# Swapping Side Chains on a Minibinder for a YbjN Domain-Containing Protein

A single arginine stood out in this binding site. It sat on a helix whose exposed face ran from greasy residues into a cluster of acids, so one stretch of surface asked for three kinds of partner. The target was a YbjN domain-containing protein from Cyanophyceae, and the binder was a small protein of 71 residues. The structures and the binding outcomes described here were all computed by a model; none was measured.

The target's sequence: MRTFLADLLERLHPARSEAPSPEAVEALVEAVLESLGVEGARDESDEGVVWSLQVGSAPIEIALQTNEVLQEPTIEICAPILRLPAANLLAFYRRCLELNRIVVGCAIGVEDDVVMVAAERRLPGLDRAQFVEMLLNVASAADEFDDVLAAEFGAEKLGEEPDPPA

The starting binder's sequence: MPFLSDDDYEELRRIVRRFLRNARRRGNPSGGPELDLLKLFIEEMYGLDEEEAEEILDEIIEEVEEEEEED

In silico complex, binder last:
């Protein structure tokens, strides 16, 4: 009887038995960045580890930190893409909401005056393939939406694009 | 390659099409780091080595470039 209840509780709380450790996730991120040829991206703080890299036009930040509200570690990938436009904010926000209906695995958000594409998840079930997919989702959406939204609203891009060669 | 479903292949084509269009606007017509990330994704999703993933990606790139020439 006690074994049955213990087994049931473990099935209801899979994070107890299947979550990779934060150390394992850290090593996973490092291995992926090494495969991409990224060096020197790592920065540590009281709250955890952050990596910074550039993918196409998008600056990308990866954060492995304890989410204090959830009381558990999460992995977040964030691409700041634009500063809020100076005008037409209602139309701009409407457009972001419309794009959020079609983007997969990430979302457009706003913090202060910064527009970003971000995804965040808990660690249970996270493996290398899922992390790579998460990174691709953010990078591809950031690359698509910075051009579209900057052109439509005259917004300042945060990731500088190189000018075409002369 | 018989490893990819039709749905998976079509999703990869959409992503490649978008990446190449944007890379072309930036003066990098062969793509860049985003295509390296996509190659890594193909490796992980299908259990392929780098050469196999690159071959698949190159085939998709060729098809997308042919489509754009017709438009």
């Amino acid at each position: 009887m006690r074994t049955f209840l213990a087994d049931l509780l473990e099935r209801l709380h899979p994070a107890r038995s299947e979550a990779p450790s934060p150390e394992a996730v850290e090593a996973l991120v490092e291995a992926v960045l090494e495969s991409l040829g990224v060096e020197g991206a790592r920065d540590e703080s009281d709250e955890g580890v952050v990596w910074s890299l550039q993918v196409g036009s998008a600056p990308i930040e990866i954060a492995l930190q304890t989410n204090e509200v959830l009381q558990e570690p999460t992995i977040e990938i964030c691409a700041p893409i634009l500063r809020l436009p100076a005008a037409n904010l209602l139309a701009f926000y409407r457009r972001c909401l419309e794009l959020n209906r079609i983007v997969v695995g990430c979302a457009i958000g706003v913090e202060d005056d910064v527009v970003m594409v971000a995804a965040e998840r808990r660690l249970p079930g996270l493996d290398r393939a899922q992390f790579v997919e998460m990174l691709l989702n953010v990078a591809s959406a950031a690359d698509e939406f910075d051009d579209v939204l900057a052109a439509e609203f005259g917004a300042e891009k945060l990731g500088e694009e190189p000018d075409p060669p002369a | 390659m018989p490893f990819l479903s039709d749905d998976d292949y079509e999703e990869l084509r959409r992503i490649v099409r978008r990446f190449l269009r944007n890379a072309r606007r930036r003066g990098n017509p062969s793509g860049g780091p985003e295509l390296d990330l996509l190659k890594l994704f193909i490796e992980e999703m299908y259990g392929l080595d780098e050469e196999e993933a690159e071959e698949i990606l190159d085939e998709i790139i060729e098809e997308v470039e042919e489509e754009e020439e017709e438009d």

That arginine was the target's Arg128. Farther along came the greasy Val132, Leu135 and Leu136, and then the acids Asp143, Glu144 and Asp147. Leu36 and Val55 added greasy surface from other parts of the fold.

The binder met this site with two helices. On helix 1, Arg18, Asn22 and Arg26 faced the acids, while Phe19 lay against Leu136 and Ser140. On helix 2, Leu37, Leu40 and Phe41 covered the greasy patch, and Glu44 formed a salt bridge with Arg128. Each round tried one swap on the best design so far, which I'll call the parent.

## Phe41Met

The first swap was in the middle of helix 2. The predicted affinity of the Phe41Met variant, set against the parent, came out far behind, so the starting design stayed as the parent.

Phe41 had rested on the target's Val132, Glu133 and Leu136. With methionine, the model settled on no reliable placement, so there were no new contacts to compare. Methionine is greasy too but has no aromatic ring, and losing the ring may have been the problem.

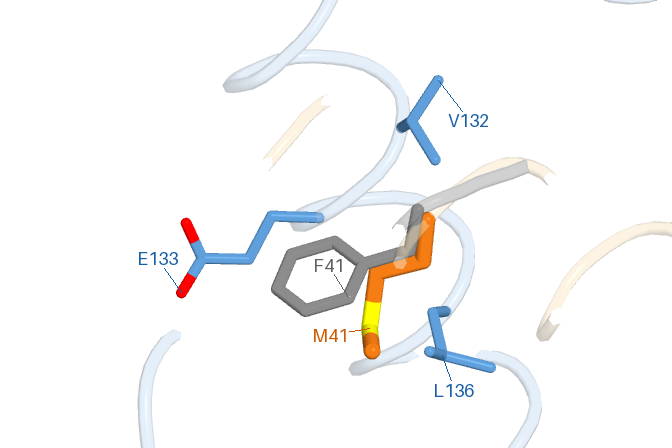
Close-up of Phe41Met, with the old side chain in gray, the new one in orange, and the target's Val132, Glu133 and Leu136 in blue. Here and below, any dashes link polar atoms that lie close in one sampled model; the discussion ignores those that don't recur across predictions.

## Phe19Trp

Next came helix 1, and a larger aromatic. For Phe19Trp and binding to the target, the predicted direction was neither up nor down, and the parent was kept.

Phe19 had touched the target's Leu136 and Ser140. Tryptophan held on to Leu136 and reached Val55, but gave up Ser140. Nearby, the binder's Asn22 lost a hydrogen bond to the backbone of Asp143, while Glu34 no longer sat close to that like-charged residue. These gains and losses may have roughly cancelled.

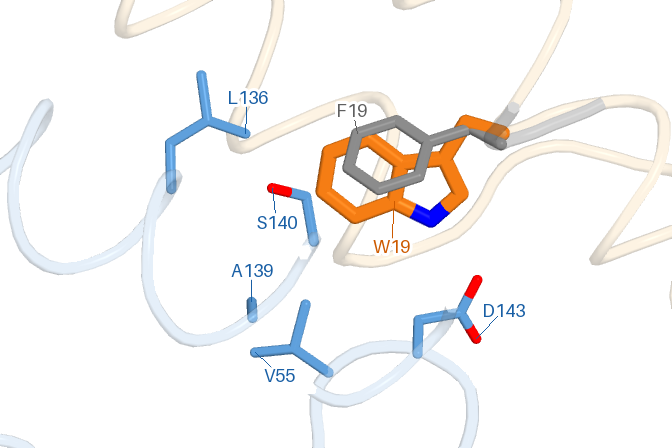
Close-up of Phe19Trp, with the target's Val55, Leu136, Ala139, Ser140 and Asp143.

## Leu37Pro

This round put a proline into helix 2. In terms of binding the target, Leu37Pro was predicted to make the binder far inferior to the parent, and it was dropped.

Leu37 had packed against three target leucines, Leu36, Leu135 and Leu136. The variant had no dependable modelled pose. Proline tends to disrupt helices, which probably explains the result better than any single lost contact.

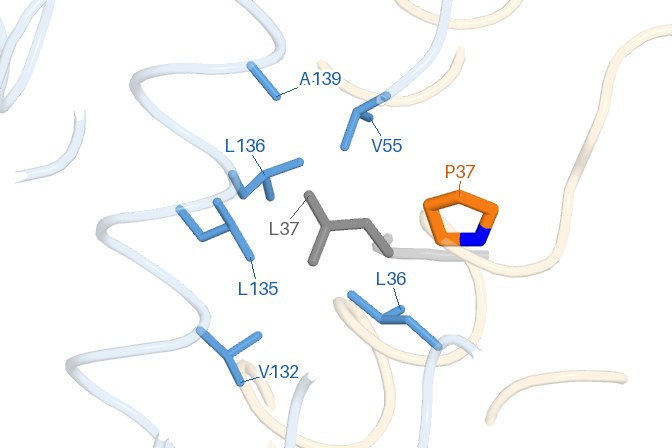
Close-up of Leu37Pro, with the variant laid onto the earlier design's pose and the target's Leu36, Val55, Val132, Leu135, Leu136 and Ala139.

## Met45Val

Met45 sat farther along helix 2, at the rim of the interface. The Met45Val variant's predicted affinity came out plainly ahead, and it became the new parent.

The contacts at the position itself hardly account for that. Met45 had only grazed the target's Glu133, and valine only grazed Glu133 and Ala129. Elsewhere, the binder's Glu34 moved out of Asp143's reach and its side chain formed a hydrogen bond to the backbone of Gly56, which may have helped. Against that, the binder's Arg25 now lay near the like-charged Lys157.

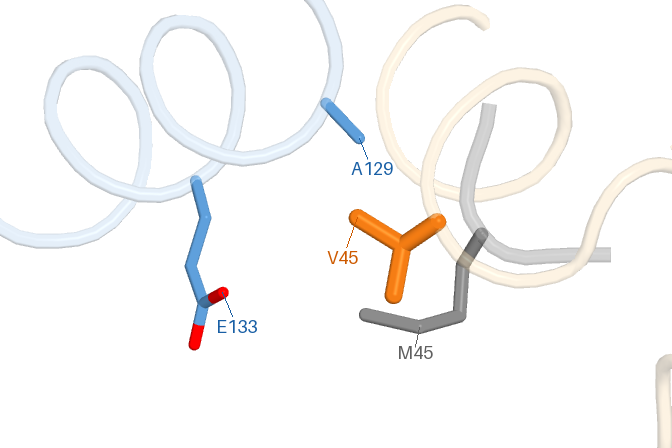
Close-up of Met45Val, with the target's Ala129 and Glu133.

## Leu40Phe

Back in the core of helix 2, a leucine gave way to a bulkier aromatic. For Leu40Phe and binding to the target, the predicted direction was steeply downward, and the parent stayed.

Leu40 had packed on the target's Ser35, Leu36 and Val132. Phenylalanine gave no trustworthy pose to set beside it. The larger ring may simply have been too big for the space leucine had filled.

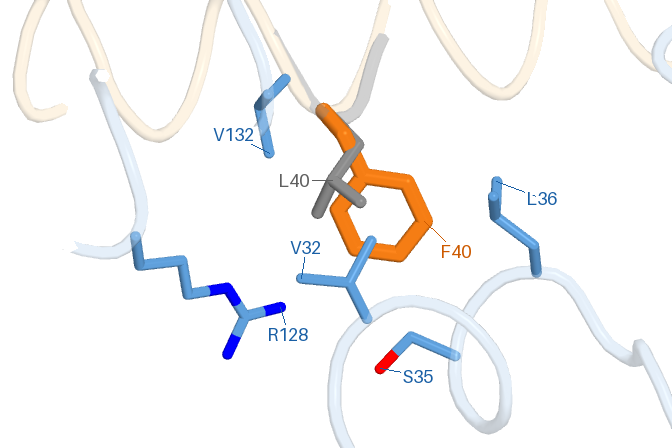
Close-up of Leu40Phe, with the target's Val32, Ser35, Leu36, Arg128 and Val132.

## Pro33Val

Pro33 stood near the start of helix 2. In terms of binding the target, Pro33Val was predicted to make the binder far superior to the parent, and the swap was carried forward.

In the parent, Pro33 had made only light contact with the target's Gln54. Valine instead lay against Val38, greasy side chain to greasy side chain. That new contact probably contributed, though replacing a proline can also change the backbone, and this round could not separate the two effects.

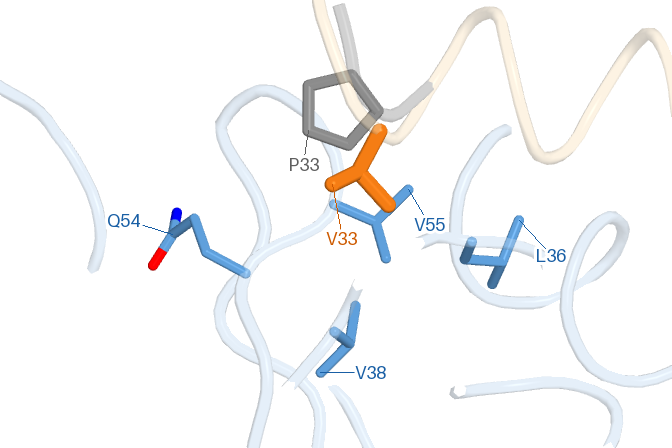
Close-up of Pro33Val, with the target's Leu36, Val38, Gln54 and Val55.

## Leu38Met

This swap exchanged one greasy residue on helix 2 for another. The predicted affinity of the Leu38Met variant came out about even with the parent's, so nothing was carried forward.

Leucine and methionine both packed on the target's Leu136. On helix 1, the binder's Arg26 gained a hydrogen bond to Ser57 but lost its contact with Gly56. The two side chains are similar in size and greasiness, which fits the small effect.

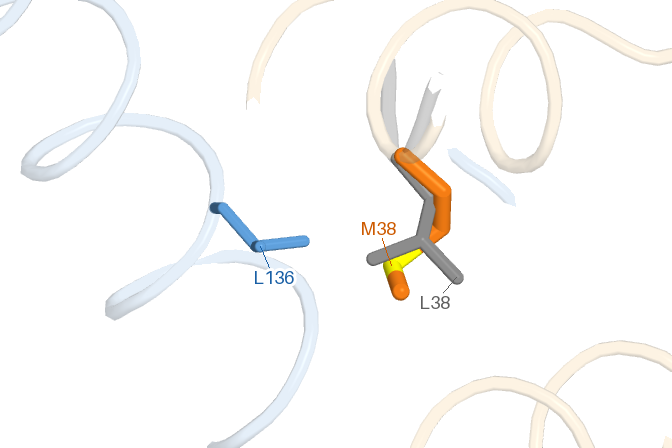
Close-up of Leu38Met, with the target's Leu136.

## Arg25Gln

Here a positive charge was removed from helix 1. For Arg25Gln and binding to the target, the predicted direction was flat, and the parent kept its arginine.

Arg25 had formed a salt bridge with the target's Asp147 while sitting close to Lys157, a like charge. Glutamine made no lasting contact with the target. The lost salt bridge apparently mattered little to the prediction, perhaps because an unfavorable neighbor went with it.

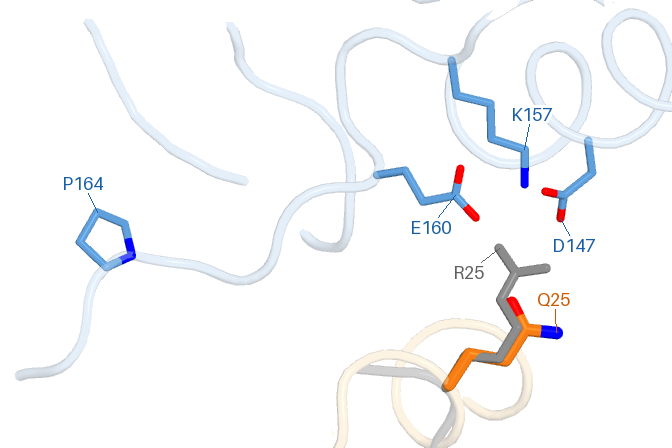
Close-up of Arg25Gln, with the target's Asp147, Lys157, Glu160 and Pro164.

## Asp36Met

On helix 2, an acid was exchanged for a greasy side chain. In terms of binding the target, Asp36Met was predicted to leave the binder on par with the parent, and it was not kept.

The binder's Asp36 had only brushed the target's Leu36, whereas methionine packed on it. The binder's Val33 also gained Val55, but Ile15 lost its contact with Ser140. The contacts don't show clearly why the added greasy surface brought no predicted gain.

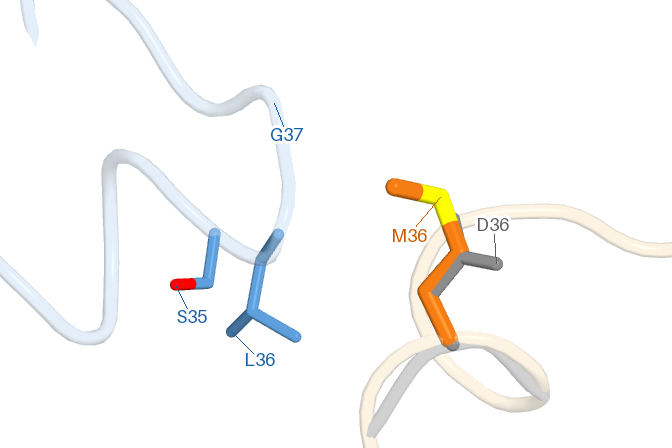
Close-up of Asp36Met, with the target's Ser35, Leu36 and Gly37.

## Phe41Gln

This round returned to Phe41, now with a polar replacement. The predicted affinity of the Phe41Gln variant came out far behind the parent's, and phenylalanine stayed.

Phe41 still packed on the target's Val132, Glu133 and Leu136. Glutamine left the model without a convincing pose. A polar side chain with no ring was probably a poor substitute against the valine and leucine.

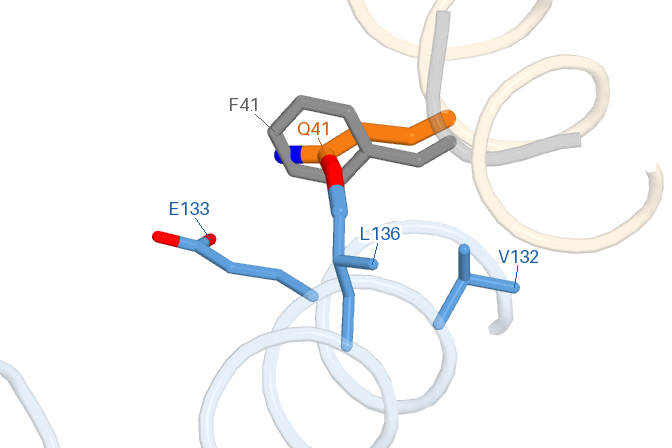
Close-up of Phe41Gln, with the target's Val132, Glu133 and Leu136.

## Phe41Asp

The same position then received an acid. For Phe41Asp and binding to the target, the predicted direction was sharply downward, and the parent was unchanged.

This time there was a pose to examine. Aspartate still touched the target's Val132 and Leu136 but lost Glu133. The binder's Arg26 gained a salt bridge with Asp143 and Val33 gained Val55, while Asn22 lost a hydrogen bond to Asp147. Those gains evidently did not make up for the swap, likely because a charged side chain suits a greasy surface badly.

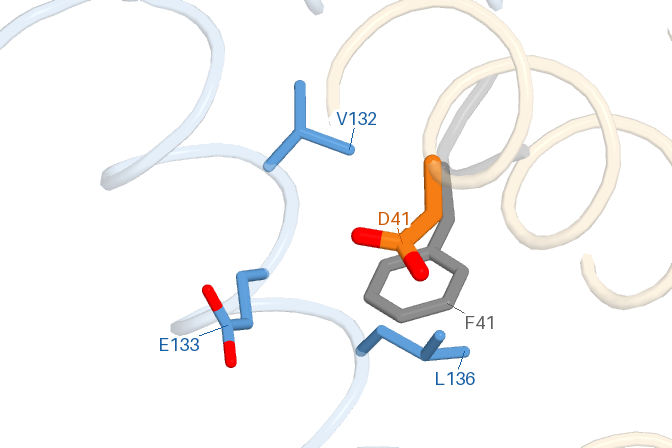
Close-up of Phe41Asp, with the target's Val132, Glu133 and Leu136.

## Arg26Ser

Arg26 sat toward the end of helix 1. In terms of binding the target, Arg26Ser was predicted to make the binder far inferior to the parent, so arginine remained.

Arg26 had packed on the target's Gly56. Serine only skimmed Glu161, and the binder's Asn22 lost its hydrogen bond to Asp147. Serine is much smaller and carries no charge, so it probably could not replace what the long, positive arginine had offered.

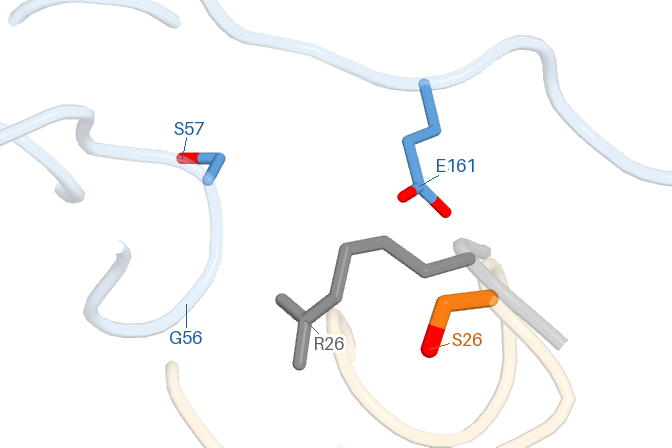
Close-up of Arg26Ser, with the target's Gly56, Ser57 and Glu161.

## Arg25Lys

Arg25 came up again, this time with its charge preserved. The predicted affinity of the Arg25Lys variant came out about level with the parent's, and the swap was set aside.

Lysine kept the salt bridge with the target's Asp147 and no longer sat close to Lys157. Away from the swap, the binder's Ile15 lost Ser140. Keeping the positive charge probably preserved the main attraction here, although the glutamine round suggested that the prediction did not depend on it.

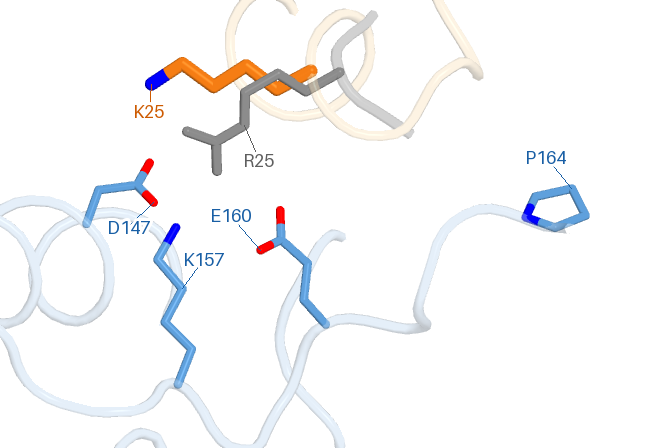
Close-up of Arg25Lys, with the target's Asp147, Lys157, Glu160 and Pro164.

## Leu38Ile

Position 38 was revisited with leucine's branched isomer. For Leu38Ile and binding to the target, the predicted direction was plainly upward, and the variant became the parent.

The local contact actually thinned: leucine had packed on the target's Leu136, and isoleucine barely met it. The changes on helix 1 were more telling. The binder's Arg18 gained a salt bridge with Asp147, and Phe19 exchanged Leu136 for Ala139. The new pairing of opposite charges may have helped, but the contacts do not settle it.

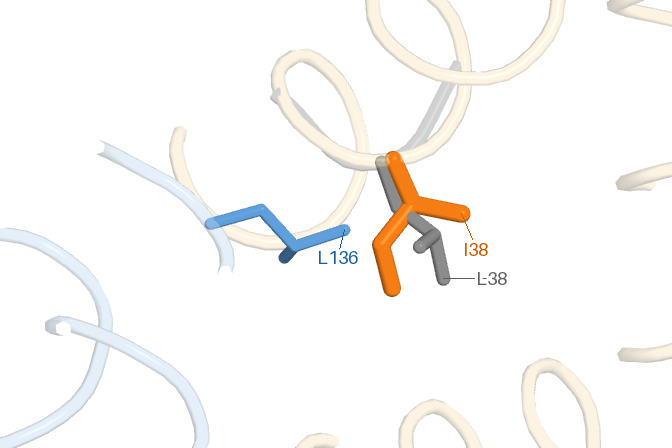
Close-up of Leu38Ile, with the target's Leu136.

## Asp36Asn

This swap took the charge off Asp36 and changed little else. In terms of binding the target, Asp36Asn was predicted to make the binder about equal to the parent, and it was not adopted.

The binder's Asp36 had lightly touched the target's Leu36. Asparagine packed on that residue, and its side chain formed a hydrogen bond to the residue's backbone. Meanwhile, the binder's Arg26 lost its contact with Gly56, which may have offset the gain.

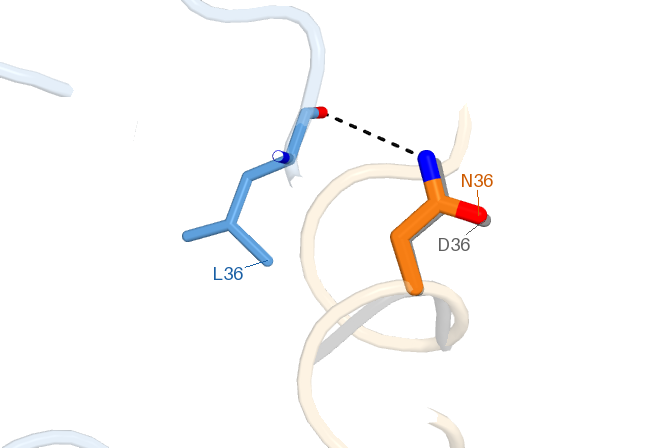
Close-up of Asp36Asn, with the target's Leu36.

## Phe41Tyr

The last round kept the aromatic ring at position 41 and added a hydroxyl group. The predicted affinity of the Phe41Tyr variant came out about even with the parent's, so phenylalanine stayed.

Both side chains packed on the target's Val132, Glu133 and Leu136. The shared ring is the likeliest reason that so little changed.

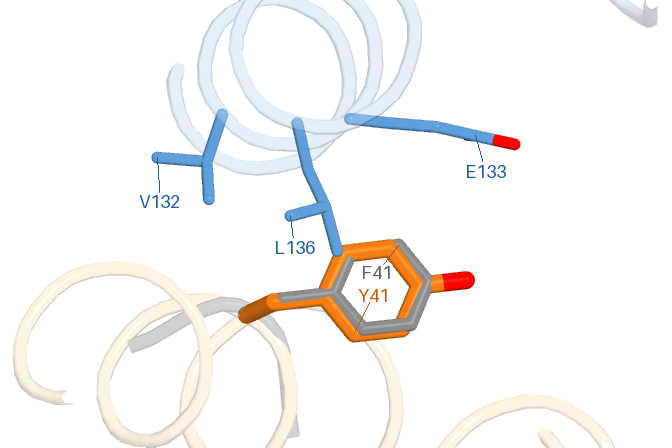
Close-up of Phe41Tyr, with the target's Val132, Glu133 and Leu136.

## The Design That Remained

The best design overall was the starting binder with Met45Val, Pro33Val and Leu38Ile, and it was predicted to bind far better than the start.

The final binder's sequence: MPFLSDDDYEELRRIVRRFLRNARRRGNPSGGVELDLIKLFIEEVYGLDEEEAEEILDEIIEEVEEEEEED

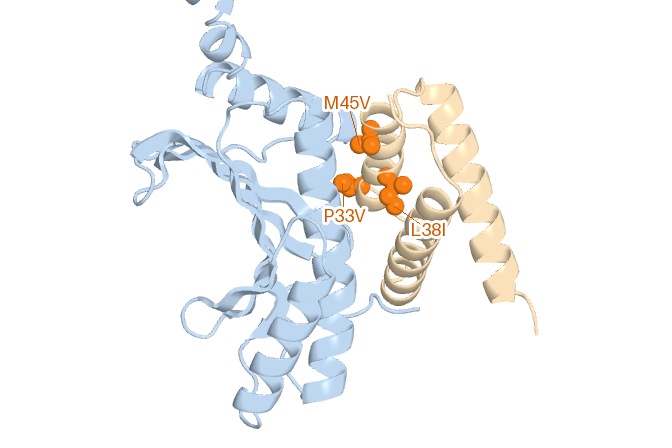
The whole final complex, with the target in pale blue, the binder in pale orange, and the side chains that differ from the start shown as orange spheres.

## What This Target Wants from a Binder

The predictions favored a greasy, well-fitted helix 2 against the target's Leu36, Val132, Leu135 and Leu136. Position 41 gave the clearest lesson: phenylalanine and tyrosine were about equal, while methionine, glutamine and aspartate all fell far behind, so an aromatic ring seemed to be needed. Leucine was favored over phenylalanine at position 40, and proline was best avoided at position 37. At position 33, valine was strongly preferred to proline.

Helix 1 called for positive and polar side chains facing Asp143, Glu144 and Asp147. In the final model, Arg14, Arg18 and Asn22 met these acids, though none of the three was itself swapped. Arg26 was, and a small, uncharged serine there looked costly. Position 25 was forgiving, as was position 19 when phenylalanine became tryptophan. At the other end of the site, Glu44 paired with the target's Arg128, a sensible match of charges that was never tested.

Some gains remained harder to read. Valine at 45 and isoleucine at 38 were both favored, yet neither made much contact of its own. At position 36, extra contact with the target's Leu36 brought no predicted benefit. On this target, then, counting new contacts was a weaker guide than keeping the ring at 41, the leucine at 40 and the arginine at 26.